# A nanobody against an NRPS peptidyl-carrier protein

The target is an NRPS peptidyl-carrier protein from Actinomycetes: MTDQSRADRTTVVAVVEEIWRDVLDVPSGYEDATFIELNGQSITAVLIVNRIEEELGVVVDIGELFEDPRLDQFIEHVARLSRESLADR

The starting nanobody, numbered sequentially along its chain: EVQLVESGGGTVQPGGSLRLSCEVSGTFIYISAMGWDRQAPGKQRELVATIDRAGRTDYADSVKGRFAISRDKDKNTVYLEMNNLKPEDTAVYYCDVEYWDLDIMEKRHSWGQGTQVTVSS

The two are predicted to dock like this:
């Protein structure tokens, strides 16, 4: 596939949620917790953005995670970046 | 802290070409963007070109169409290909890097020591 194969929103949501839950070891019932509340740290932030880049081809500024988002806020940001990447073609 | 090592400078005739390289290294850093500045004698330092992690580039008007910035994603190395060089391009060229210090989660900006580019007739 070309590097222009960008995921639609449904795929972005599914992949980012999987990465977030896996890296942060999210317990059941913690759907509204923020990155810091889930014990997010610099290394977990690097792991998240690197996996997103690898799996979705979307480059995320690691500082977005340091701003302590909830999962839904982070997903919306990644989805926006994915749309912007396609528009820049 | 980061270390930046520039290379590739030198003296060329007008119309000539040079390729600058800058290798960036450091512990616990996450590089956001890399670029090149230049400073000619008696002038203020000016931004020449930048490239971010997504590969998006930006150039000063004076070098558009003549200079090309690129990076090696597997190495923290940025390049500046300079073509159709003119006497006004004579300057010290500095690699610059924008990065996150992962120990303190703060954005930083650093410059190298510079490499001389001289375009003489």
């Amino acid at each position: 596939m070309t590097d222009q194969s960008r995921a639609d929103r449904t795929t972005v949501v599914a992949v980012v949620e999987e990465i977030w839950r896996d890296v942060l070891d999210v317990p059941s019932g913690y759907e509204d917790a923020t990155f810091i509340e889930l014990n997010g740290q610099s290394i977990t932030a690097v792991l998240i953005v690197n996996r997103i880049e690898e799996e979705l081809g979307v480059v995320v500024d690691i500082g977005e995670l340091f701003e302590d988002p909830r999962l839904d806020q982070f997903i919306e940001h990644v989805a926006r970046l994915s749309r912007e990447s396609l528009a820049d073609r | 802290e980061v270390q930046l090592v520039e290379s590739g400078g030198g003296t060329v005739q007008p119309g000539g070409s040079l390729r600058l390289s800058c290798e960036v290294s450091g512990t616990f850093i996450y590089i956001s963007a890399m670029g090149w500045d230049r400073q000619a004698p008696g002038k203020q330092r000016e931004l020449v070109a930048t490239i971010d992690r997504a590969g998006r580039t930006d150039y000063a008007d004076s070098v558009k169409g003549r200079f090309a910035i690129s990076r090696d994603k597997d190495k923290n190395t940025v390049y500046l290909e300079m073509n159709n060089l003119k006497p006004e391009d004579t300057a010290v060229y500095y690699c610059d890097v924008e990065y996150w210090d992962l120990d303190i989660m703060e954005k930083r900006h650093s410059w190298g020591q510079g490499t001389q580019v001289t375009v003489s007739s």

All structures and binding effects here are computed predictions, not measurements.

## Around target E53 and V49

The first design combines the binder mutations R53→S and M105→V. In CDR2, R53 forms a salt bridge with target E53 and rests on V59, while M105 in CDR3 lies against target F66. Predicted affinity is lower, so the starting nanobody remains the running best. The variant has no reliable pose. Losing the charge pair or shortening the side chain beside F66 could each be responsible.

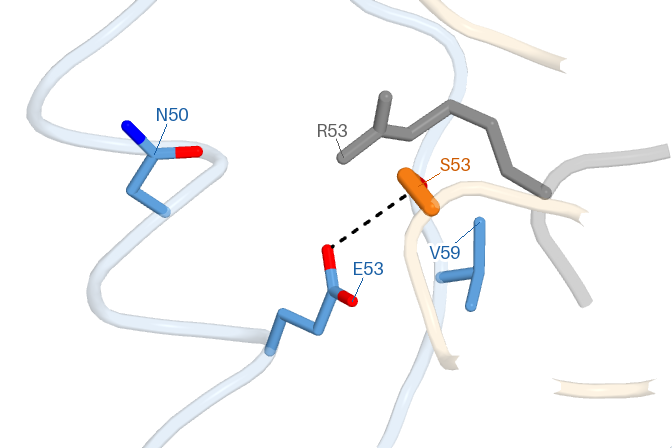
R53→S near target N50, E53 and V59, with the old side chain gray, the new one orange and target residues blue. Here and below, any dashes link polar atoms that lie close in one sampled model; the text follows the consensus of the predictions, so the two can differ.

Y30→W enlarges a CDR1 aromatic that touches target V49 and I62. This is predicted to boost binding and becomes the running best. W30 keeps those contacts and reaches target V60 and D61. Binder F28 also meets target S42 and I43, although binder L102 leaves V46. The broader indole ring probably covers this largely hydrophobic patch better.

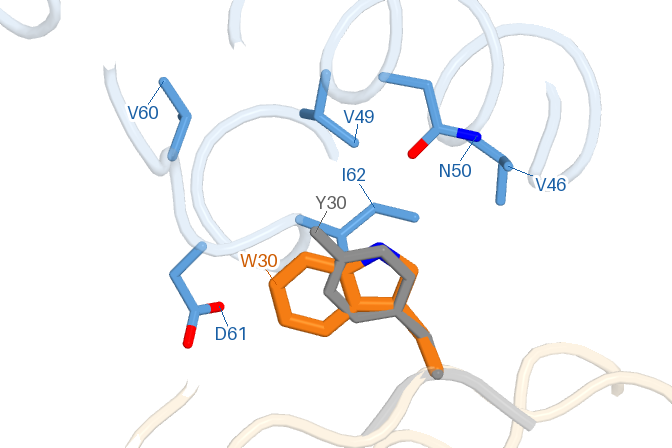
Y30→W among target V46, V49, N50, V60, D61 and I62.

## CDR3 and target F66

L102→V shortens a leucine that contacts target S42 and F66 and hydrogen bonds to S42 through its backbone. The modelled interaction gets weaker, and L102 stays. Valine keeps the backbone bond but trades F66 for V46, and binder F28 loses its contacts. It may be too short to reach the phenyl ring.

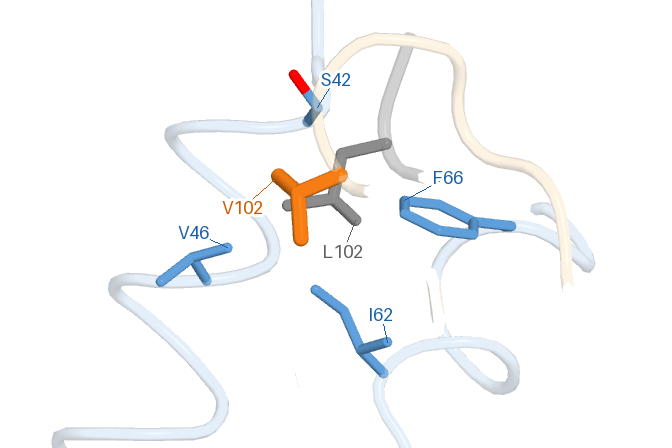
L102→V with target S42, V46, I62 and F66.

W100→R replaces a tryptophan that lies across target I62, G63 and F66 and hydrogen bonds to D61. The predicted loss is large, and the mutation is dropped. No dependable pose emerges. Arginine could in principle pair with D61, but probably cannot replace a broad ring over the exposed surface that a glycine leaves.

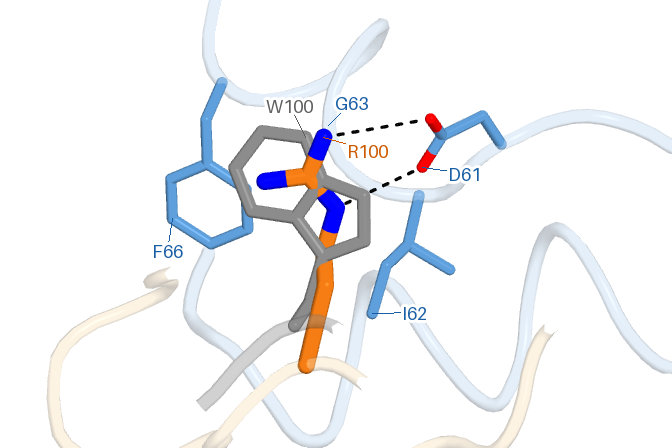
W100→R with target D61, I62, G63 and F66.

The next design pairs W100→L with L102→I, changing both the ring over target G63 and the leucine between S42 and F66. Predicted affinity is far lower, and neither is kept. The model cannot place this binder with confidence. Both replacements are hydrophobic, which suggests that shape or hydrogen bonding also matters, though their effects cannot be separated.

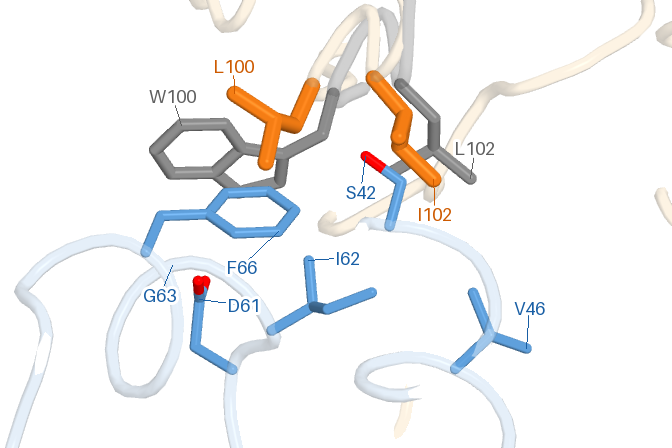
W100→L and L102→I, laid onto the earlier design's pose, with target S42, V46, D61, I62, G63 and F66.

M105→Q puts an amide in place of the methionine touching target F66. The result is a predicted gain and a new running best. Q105 still leans on F66 and adds a hydrogen bond to target S42. Glutamine has roughly methionine's reach, so it likely preserves the packing while offering a polar partner to the serine.

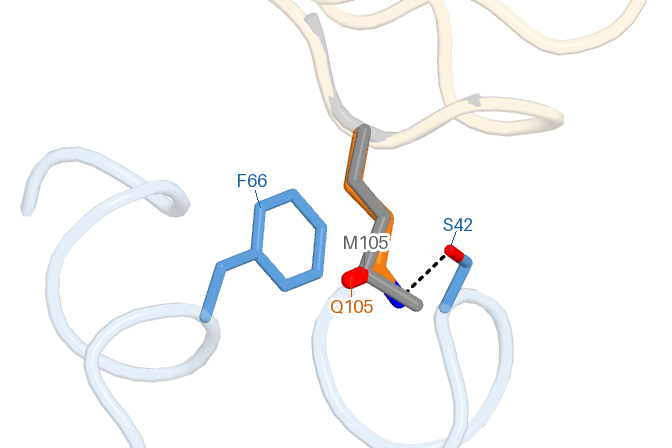
M105→Q beside target S42 and F66.

## Target V59, D88 and the S42 side

R56→K exchanges positive side chains at a CDR2 position that only grazes target D88. Predicted affinity is essentially unchanged, so R56 stays. The lysine finds no lasting partner, and there was probably little interaction to lose.

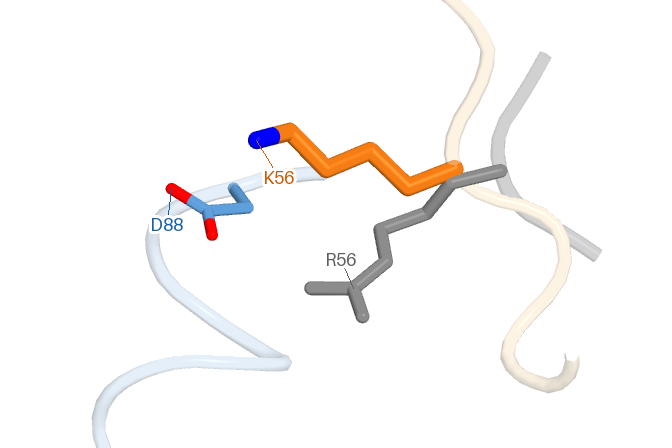
R56→K near target D88.

A54→S adds a hydroxyl to the alanine resting on target V59. The modelled interaction holds about level, and the mutation is set aside. Serine only brushes V59, and binder F28 loses target I43. Either small residue seems to contribute little here.

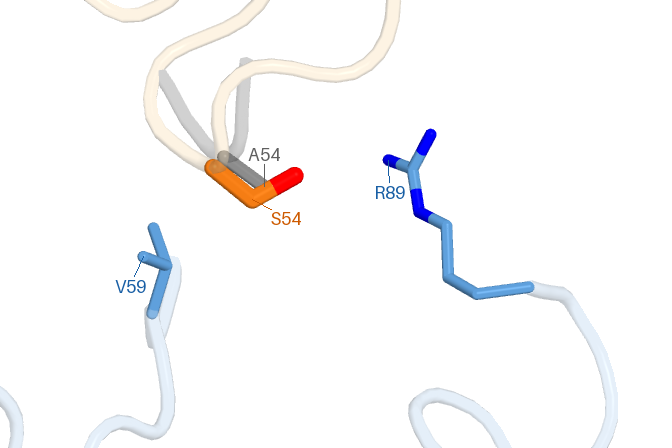
A54→S near target V59 and R89.

L102→F puts an aromatic ring where leucine now touches target S42, I62 and F66. This is predicted to diminish binding sharply, and leucine is retained. With no trustworthy pose, the cause is uncertain, but a rigid ring may fit this space poorly.

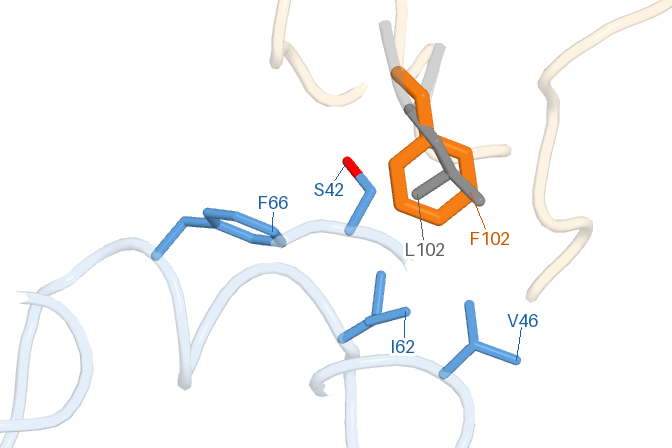
L102→F with target S42, V46, I62 and F66.

A54→L and R56→K come together next, replacing the alanine on target V59 and the arginine at the edge of D88. The modelled interaction gets stronger, and both join the running best. L54 extends along target G57, V58 and V59, while K56 forms a salt bridge with D88. Binder W30 gains target V46, and both W30 and binder R53 hydrogen bond to target N50. Since R56→K alone was neutral, the gain probably comes from leucine covering more of the loop, or from the two mutations acting together.

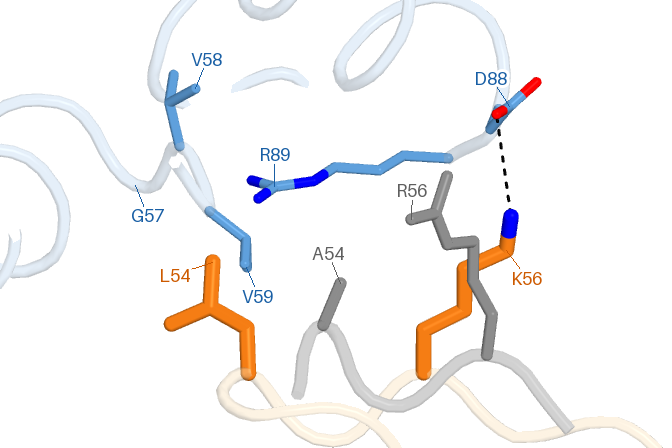
A54→L and R56→K with target G57, V58, V59, D88 and R89.

## The surface around target D61 and I62

S32→L enlarges a CDR1 residue with no steady hold on the target. Predicted binding is about the same, and S32 remains. The leucine reaches target D61, but a nonpolar group probably gains little beside a carboxylate.

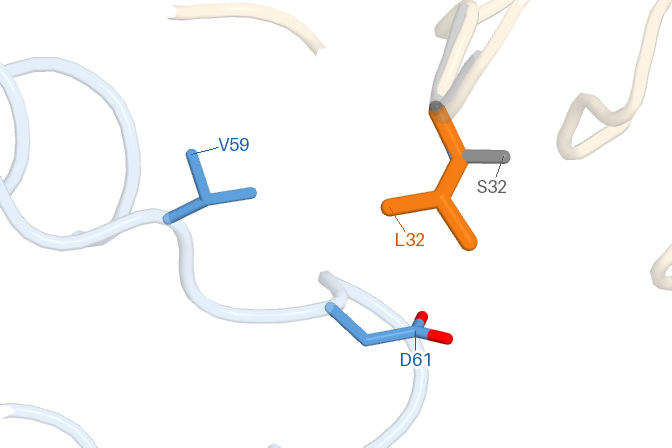
S32→L near target V59 and D61.

W100→Q substitutes an amide for the ring that spans target D61, I62, G63 and F66 and hydrogen bonds to D61. Predicted affinity falls steeply, so tryptophan stays. Glutamine touches I62 and F66 but misses D61 and G63, and binder W30 loses its bond to target N50. Tryptophan's advantage is likely that it offers both a wide surface and a well-placed hydrogen-bond donor.

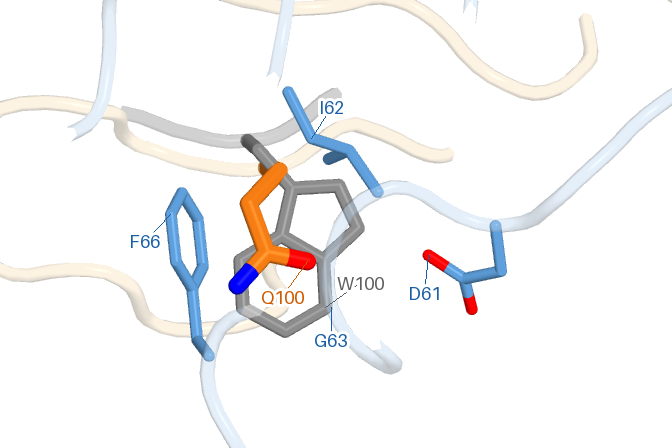
W100→Q with target D61, I62, G63 and F66.

L54→I and L102→W alter the leucine along target G57 to V59 and the one against S42, V46 and F66. The pair brings a large predicted loss and is discarded. I54 touches only V59. W102 keeps leucine's contacts and adds I62, yet binder W30 and W100 both lose target D61, including the W100 hydrogen bond. The bulky ring may displace its neighbours, though reduced coverage at position 54 could also contribute.

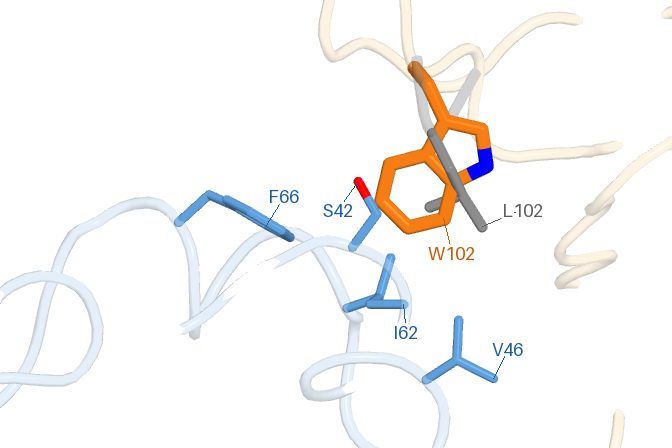
L102→W with target S42, V46, I62 and F66.

Another design combines W30→Y and L102→I. W30 touches target V46, V49, D61 and I62 and hydrogen bonds to N50, while L102 sits against S42, V46 and F66. The modelled interaction gets much weaker, and both original residues stay. No convincing pose is found. Tyrosine was already less favored at position 30, but isoleucine, which branches closer to the backbone than leucine, may add to the loss.

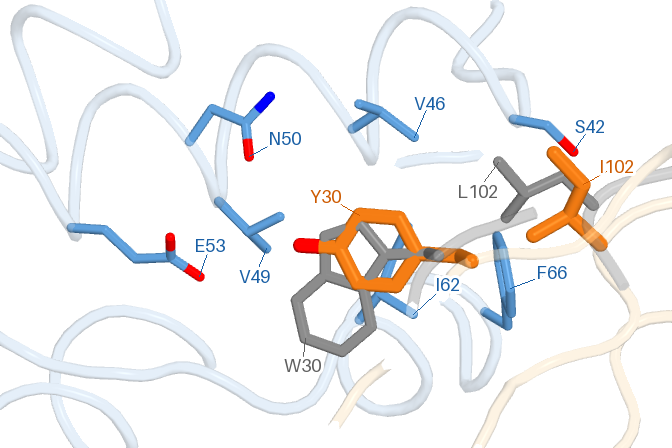
W30→Y and L102→I with target S42, V46, V49, N50, E53, I62 and F66.

## The rim of the interface

D58→N removes a negative charge from a CDR2 position with no regular target contact. There is no appreciable predicted change, and D58 is kept. Asparagine also stays clear of the target, which likely explains the indifference.

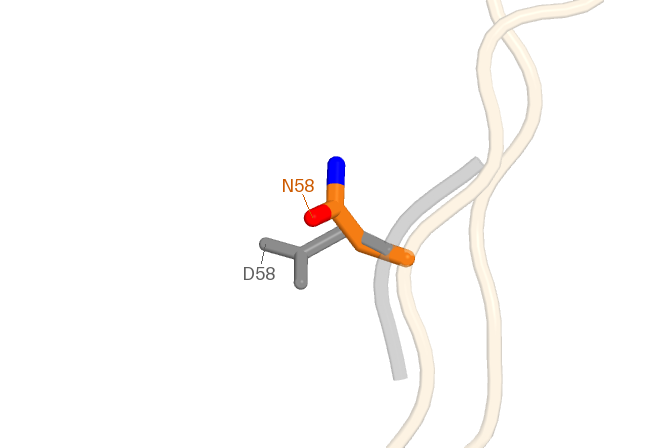
D58→N, with no target residue close enough to be drawn.

Q105→F replaces the glutamine that hydrogen bonds to target S42 and leans on F66. The mutation is predicted to diminish binding greatly and is not carried forward. Phenylalanine still meets F66 but cannot make the hydrogen bond, and binder L102 shifts from target V46 to I62. Methionine lacked that bond too, so the ring's rigid bulk may be an additional cost.

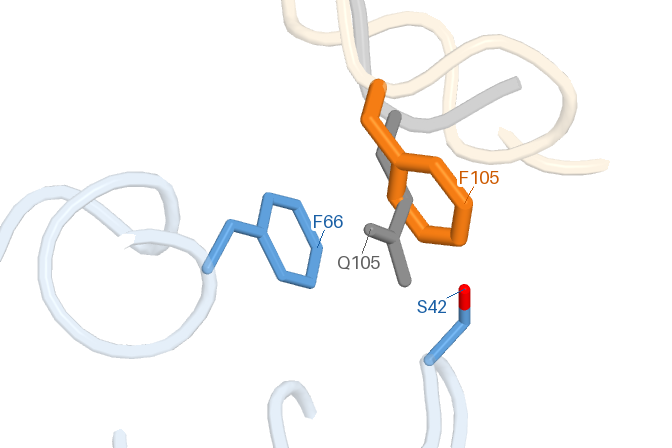
Q105→F beside target S42 and F66.

D52→N neutralizes a CDR2 aspartate that just skims target V59. Predicted affinity hardly moves, and the running best stands. Asparagine makes the same marginal contact, suggesting that this charge matters little.

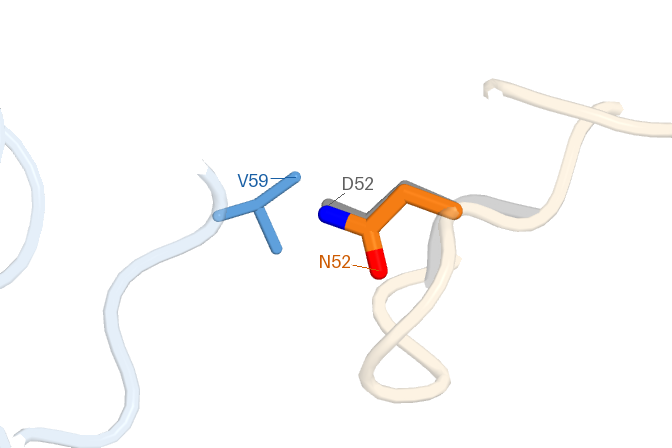
D52→N near target V59.

## The whole interface

The best design carries Y30→W, A54→L, R56→K and M105→Q. Its complex is confidently modelled, and its predicted binding is far stronger than that of the starting nanobody.

Final sequence: EVQLVESGGGTVQPGGSLRLSCEVSGTFIWISAMGWDRQAPGKQRELVATIDRLGKTDYADSVKGRFAISRDKDKNTVYLEMNNLKPEDTAVYYCDVEYWDLDIQEKRHSWGQGTQVTVSS

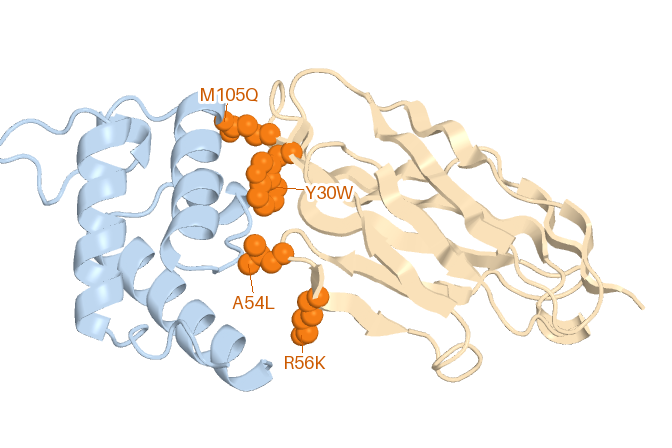
The whole final complex, with the target pale blue, the binder pale orange and side chains that differ from the start as orange spheres.

The predictions favor tryptophans at binder positions 30 and 100, on either side of target I62. W30 covers V46 and V49 and bonds to N50, while W100 covers G63 and F66 and bonds to D61. Leucine is the preferred side chain at 102, against target S42, V46 and F66, and also appears well suited to position 54, along the G57 to V59 loop. Position 105 favors a flexible, polar glutamine that can reach both S42 and F66.

Around this core, binder R53, K56 and K107 pair with target E53, D88 and D61, respectively. Their individual value is less certain, since R53 was changed only alongside another residue, K56 alone was neutral, and K107 was never varied.

The predictions argue against replacing either tryptophan, shortening L102, or putting aromatic rings at 102 or 105. The mutations tried at binder positions 32, 52 and 58 make little predicted difference.